Mutating a minibinder against a Bacillota penicillin-binding protein

Target, the penicillin-binding protein (possibly one domain of it): MRFYDSEIKVLEVLWEHGELTAGQIAEILGKEDGWKRTTAYTVVQKCVDKGYIERKKPKFTCKALITKEEAQMSSVSEQIEKSYPSKIAFFKAYLNKDNLTNDEIKGLFQVIDDLKK

Starting binder, 88 residues: SEEEFESKALQAILDLGFEFIDKYYEGIDGEEIDRAWDEFQDLFNKNVVKDDDDDDPEDVEFADENVEKLLEALFKVVEAIIEYLKEK

This is the structural model for those sequences.
């Protein structure tokens, strides 16, 4: 899943401040990034349409539906796909760097065996 | 071009309207204002041209068909806020 920089900026505001109205998001992004309010309201709606945030009635407060960890994992997955021809190629390169213990390697094989069942 | 100028003028008017509403609306508790605000936001979202490939959405584009209705809805919210504040 790919996130545009504008969408990440809205999510970062919500991750830091908690639930906010679209107007409060626009205030913060206006001060921090120079966004016009029409821009902020448009990006918030894009995030709602994509399911990244939820707007609640009656005042339409916004809540992030994607955690920071989920967004970071999506970014890592995208970077792997850009840098390696496959996930297996990345896995092979990572093991060859001697950065896993034998117990960690056994754990990875156990996860793989569990998925096969 | 004249179309680009008109679109930027519309965006500027909407930005001022949003700024006014955002400043005063938070402290207001009224179903009529809530409904008018909700209707304006729905109309705004229908009139914004959304492009999934845009990494920098600072220049918002609008469809021409309902500009008059969009501005009427905006001014309805602004007027309702002003009337509420006068009664206080």
């Amino acid at each position: 899943m790919r996130f545009y920089d504008s969408e990440i900026k809205v999510l970062e505001v919500l991750w830091e401040h908690g639930e906010l109205t679209a107007g409060q998001i626009a205030e913060i992004l206006g001060k921090e990034d120079g966004w016009k309010r029409t821009t902020a309201y448009t990006v918030v709606q894009k995030c709602v349409d994509k399911g990244y945030i939820e707007r609640k009635k009656p005042k339409f407060t916004c809540k992030a539906l994607i955690t920071k960890e989920e967004a970071q994992m999506s970014s890592v997955s995208e970077q792997i796909e850009k840098s390696y021809p496959s996930k297996i190629a990345f896995f092979k390169a990572y093991l060859n760097k001697d950065n896993l213990t034998n117990d960690e390697i056994k754990g990875l094989f156990q996860v793989i065996d569990d998925l096969k069942k | 071009s004249e179309e680009e100028f008109e679109s930027k003028a519309l965006q500027a008017i909407l930005d001022l309207g949003f700024e006014f509403i955002d400043k005063y609306y938070e402290g207001i508790d009224g179903e009529e204002i809530d409904r008018a605000w909700d209707e304006f936001q729905d109309l705004f979202n229908k009139n914004v041209v959304k492009d999934d490939d845009d990494d920098d959405p600072e220049d918002v584009e609008f469809a021409d068909e309902n500009v008059e209705k969009l501005l009427e809805a905006l001014f309805k919210v602004v007027e309702a806020i002003i009337e509420y504040l006068k009664e206080k």

The site centered on the target helix carrying Arg37, Thr38 and Tyr41. The binder's first two helices lay against it and reached target Lys59 and Phe60, while a long acidic binder loop extended toward target Tyr4. All structures and binding outcomes here were computed, not measured. Each mutant was built on the best design so far, called the template.

The first mutant was p.Pro57Asp + p.Glu58Ser + p.Val60Ile. In the binder loop, Pro57 had made a backbone hydrogen bond to target Thr39, Val60 had rested on that threonine, and Glu58 had only grazed the surface. Against the template, the prediction came back worse. Asp57 found no lasting partner, although Ile60 added target Thr38. Losing proline's rigidity may have loosened the loop.

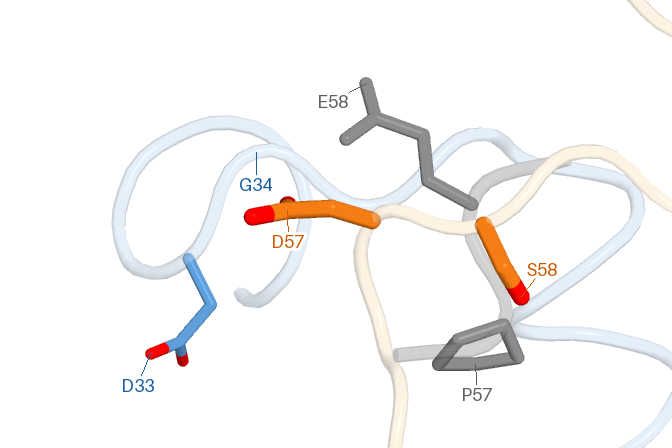
Overlay for p.Pro57Asp + p.Glu58Ser, with old side chains gray, new ones orange, and target Asp33 and Gly34 blue. Here and below, any dashes link polar atoms that lie close in one sampled model; the description keeps to bonds found in a majority of the models.

Next, p.Asp55Tyr replaced a loop residue lying against target Tyr4. Under this mutation, predicted affinity held about steady. The ring settled on target Thr42, Val43 and Lys46, but binder Val48 and Asp51 lost their contacts there, suggesting an even trade.

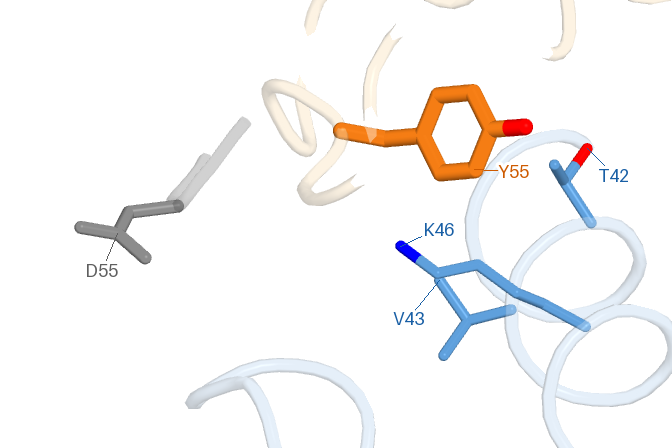
Overlay for p.Asp55Tyr beside target Thr42, Val43 and Lys46.

The mutation p.Gln11Glu charged a first-helix residue that had touched and hydrogen-bonded target Thr38. This binder was predicted to fall far short of the template. Glu11 kept the hydrogen bond and gained a salt bridge to target Lys36, but binder Asp15 lost its packing against both. Two carboxylates a turn apart may have disturbed each other.

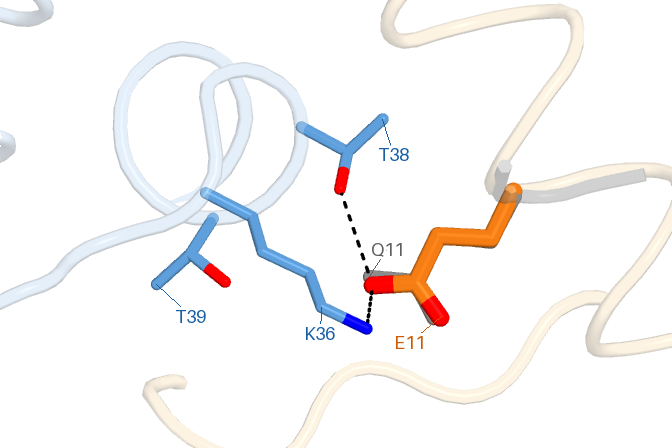
Close-up of p.Gln11Glu with target Lys36, Thr38 and Thr39.

In p.Arg35Glu + p.Trp37Phe + p.Val60Ile, the arginine had lacked a stable contact, the tryptophan had leaned on target Tyr41, and the valine on target Thr39. Checked in silico, it looked like an upgrade and became the template. Phe37 still met target Tyr41, Ile60 covered target Thr38 and Thr39, and binder Glu26 picked up target Thr21. The extra packing plausibly helped, though no mutation could be credited individually.

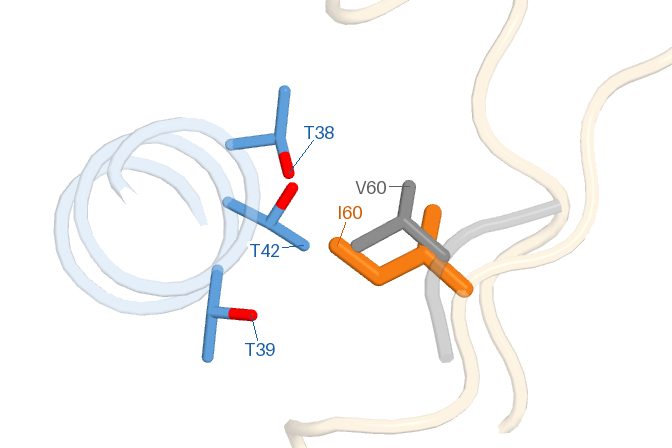
Close-up of p.Val60Ile with target Thr38, Thr39 and Thr42.

Then came p.Gln11Met + p.Glu19Asp + p.Tyr25Arg. The old residues had, respectively, hydrogen-bonded target Thr38, brushed target Arg37, and held target Lys59 through packing and a backbone hydrogen bond. The combination was computed to be strongly unfavorable. Asp19 gained a salt bridge to target Arg37, but Met11 offered only packing and Arg25 scarcely reached target Lys59. The missing hydrogen bonds were plausible causes.

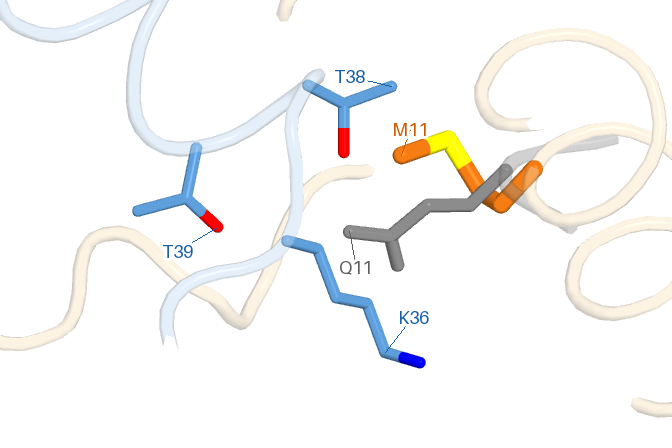
Close-up of p.Gln11Met with target Lys36, Thr38 and Thr39.

The mutant p.Glu26Ile + p.Phe44Met + p.Lys50Leu changed residues that had hydrogen-bonded target Thr21 and Gln24, covered target Thr38 and Tyr41, and paired with target Asp49. Modeling suggested a large loss of affinity. The binder could not be placed reliably, leaving the cause unresolved.

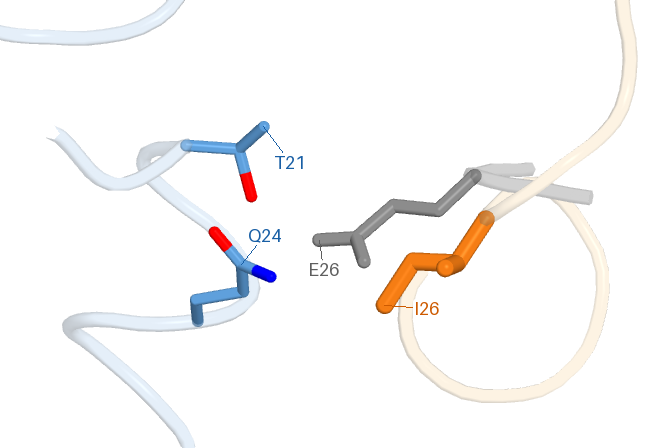
View of p.Glu26Ile on the template's pose, with target Thr21 and Gln24.

With p.Phe37Tyr + p.Phe44Tyr + p.Glu58Ala, two rings resting on target Tyr41 acquired hydroxyls, and an unengaged glutamate was shortened. Relative to the template, the computed result was far worse. The binder shifted, with Tyr37 moving to target Phe60 and Tyr44 hydrogen-bonding target Thr42 and the Thr38 backbone. These polar bonds apparently could not replace the original nonpolar packing.

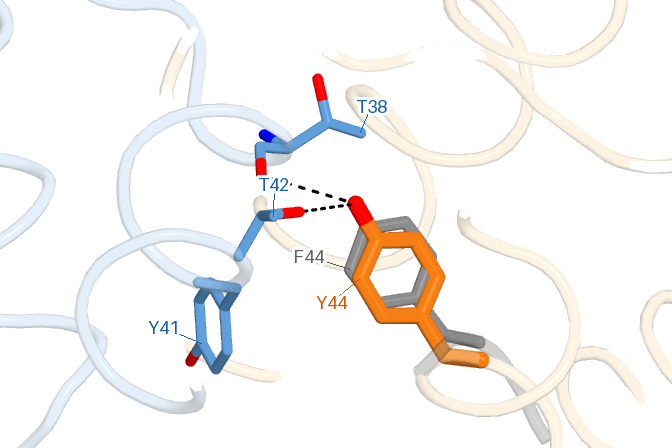
Close-up of p.Phe44Tyr with target Thr38, Tyr41 and Thr42.

The mutation p.Asp55Gly removed a side chain that, in this template, touched target Tyr4 and hydrogen-bonded target Ser6 and the Asp5 backbone. Modeled affinity stayed roughly level. Gly55 only skimmed target Tyr4, but relief of charge repulsion from target Asp5 may have offset the lost bonds.

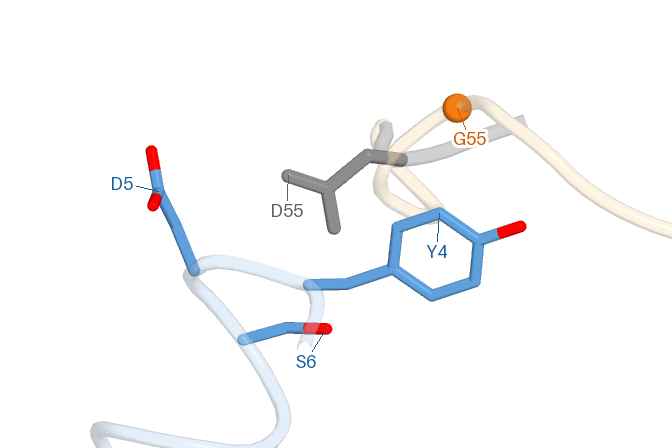
Close-up of p.Asp55Gly with target Tyr4, Asp5 and Ser6.

In p.Leu14His + p.Glu26Asp + p.Asn45Gly, the leucine had grazed target Thr38, the glutamate had hydrogen-bonded target Thr21 and Gln24, and the asparagine target Gln45. This binder was predicted to underperform the template badly. No dependable complex emerged, though glycine could have weakened the second helix as well as removing a hydrogen bond.

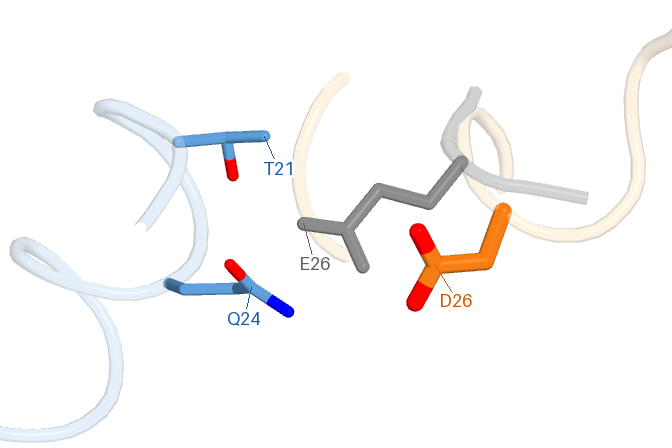
View of p.Glu26Asp on the template's pose, with target Thr21 and Gln24.

Next, p.Asp22Ser altered a residue nestled against target Gly23, salt-bridged to target Arg37 and hydrogen-bonded to target Tyr41. In silico, it looked like a downgrade. Ser22 hydrogen-bonded both the arginine and the tyrosine, so the lost charge and packing probably mattered.

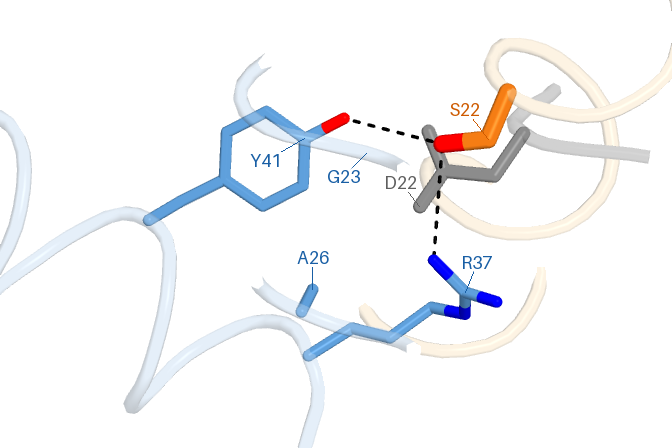
Close-up of p.Asp22Ser with target Gly23, Ala26, Arg37 and Tyr41.

On the second helix, p.Gln41Ile replaced a glutamine that had lain against target Tyr41. It was predicted to be favorable for binding, and the mutant became the template. Ile41 contacted target Tyr41, Arg55 and Phe60, while binder Phe37 moved onto target Lys59 and Phe60. A branched hydrocarbon likely suited this largely aromatic patch better than an amide.

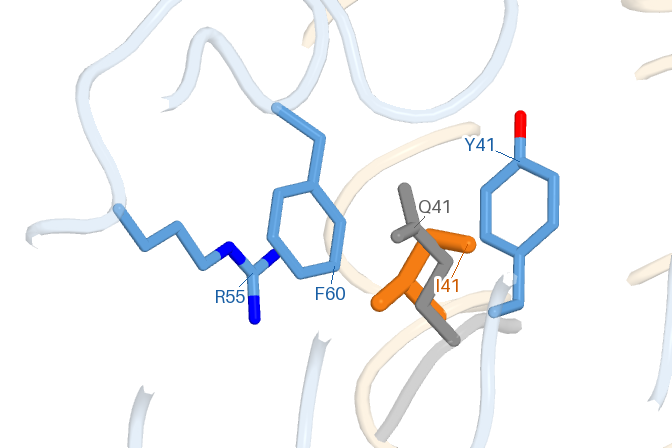
Close-up of p.Gln41Ile with target Tyr41, Arg55 and Phe60.

The mutant p.Glu26Pro + p.Phe44Tyr + p.Pro57Asp changed residues that had hydrogen-bonded target Gln24 and Lys59, covered target Thr38 and Tyr41, and touched target Ser6. According to the modeling, affinity fell sharply. There was no trustworthy pose to inspect, but proline can distort a helix, and both other mutations had appeared in poorer mutants.

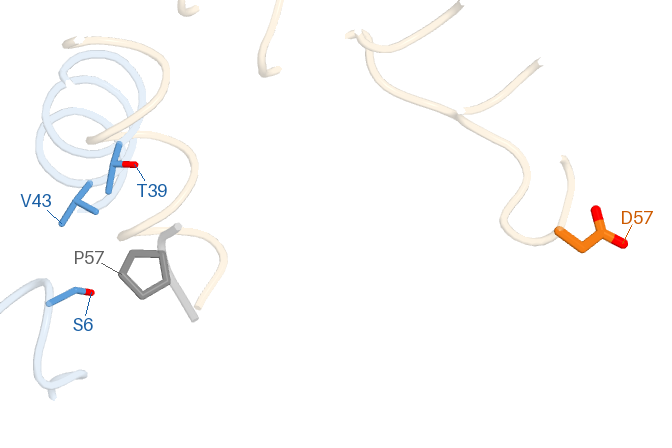
View of p.Pro57Asp on the template's pose, with target Ser6, Thr39 and Val43.

In p.Leu14Gly + p.Ile28Leu + p.Val48Tyr, the old leucine and valine had just brushed target Thr38 and Thr42, while the isoleucine's backbone had bonded target Lys59. Compared with the template, the prediction was far worse. The binding geometry was uncertain, and those light contacts explained little; the binder's own fold may have suffered.

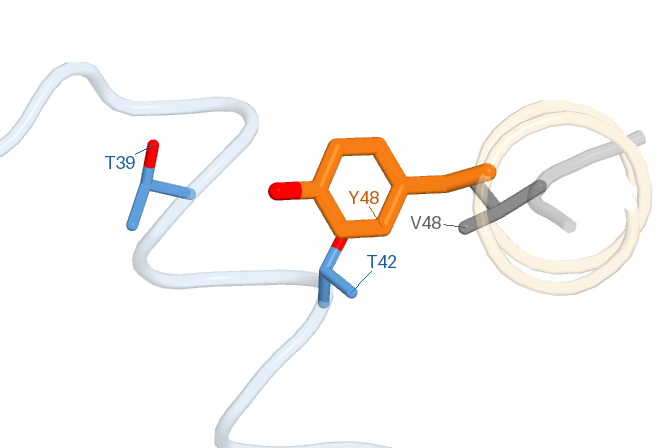
View of p.Val48Tyr on the template's pose, with target Thr39 and Thr42.

The mutation p.Asp22Glu lengthened the acid seated among target Gly23, Arg37 and Tyr41. Under it, expected affinity went down. Glu22 kept the salt bridge and hydrogen bond but no longer packed against the tyrosine. Together with the serine mutant, this suggested that length mattered alongside charge.

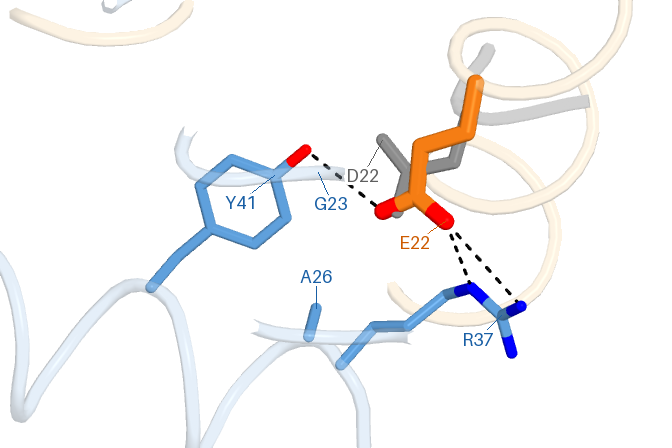
Close-up of p.Asp22Glu with target Gly23, Ala26, Arg37 and Tyr41.

Then came p.Asp15Ser + p.Phe37Thr + p.Lys50Ile. The aspartate had hydrogen-bonded the backbone and side chain of target Thr38, the phenylalanine had covered target Lys59 and Phe60, and the lysine had paired with target Asp49. This binder trailed the template by a wide predicted margin. It had no convincing placement, and any of the mutations could have contributed.

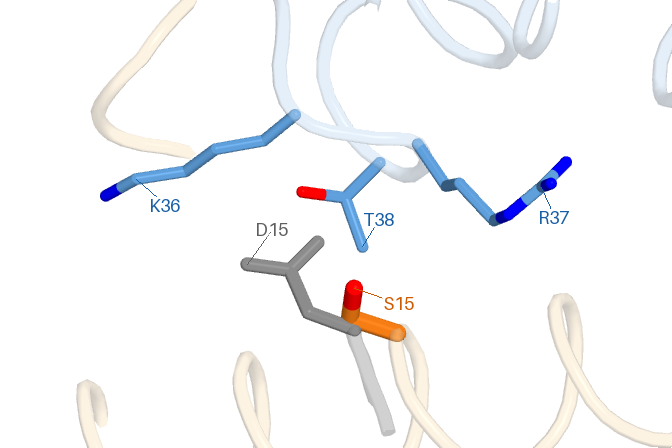
Close-up of p.Asp15Ser with target Lys36, Arg37 and Thr38.

In p.Phe18Met + p.Asp55Gly + p.Ile60Val, the phenylalanine had spanned target Arg37, Thr38 and Tyr41, the aspartate had touched target Tyr4, and the isoleucine target Thr38 and Thr39. The computational check pointed to a downgrade. Met18 lost target Thr38 and Gly55 disengaged, while Val60 kept both threonines. Since p.Asp55Gly had been neutral earlier, the lost ring seemed a likely cause, though the smaller valine was not ruled out.

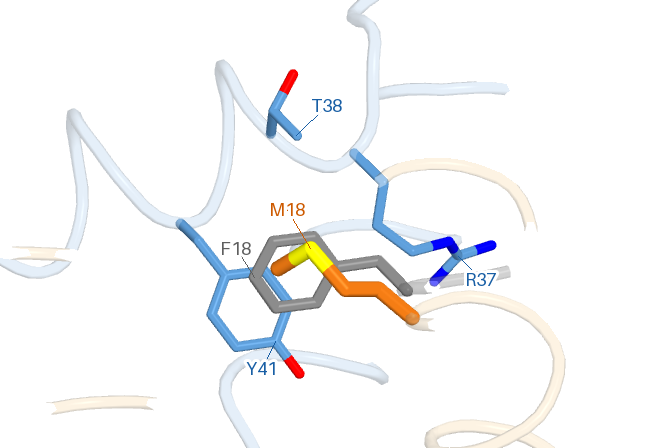
Close-up of p.Phe18Met with target Arg37, Thr38 and Tyr41.

The best design carried p.Arg35Glu + p.Trp37Phe + p.Gln41Ile + p.Val60Ile and was predicted to bind far better than the start: SEEEFESKALQAILDLGFEFIDKYYEGIDGEEIDEAFDEFIDLFNKNVVKDDDDDDPEDIEFADENVEKLLEALFKVVEAIIEYLKEK

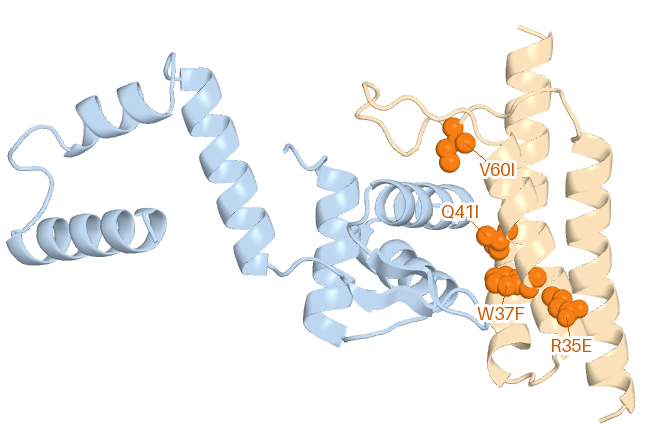
The final complex, target pale blue and binder pale orange, with mutated side chains as orange spheres.

Overall, the predictions favored precise polar partners on the binder's first helix: neutral Gln11 and acidic Asp15 at target Thr38, and short, charged Asp22 at target Arg37 and Tyr41. Beside these, they favored nonpolar cover from binder Phe18, Phe37, Phe44, Ile60 and, most clearly, Ile41, which bridged target Tyr41 and Phe60. Binder Tyr25, Glu26, Asn45 and Lys50 held the edges, although they were only mutated in combinations, while position 55 tolerated both large and tiny replacements. The predictions argued against charging position 11 or resizing Asp22 and, less directly, against adding hydroxyls to the packed rings or putting glycine or proline into the helices.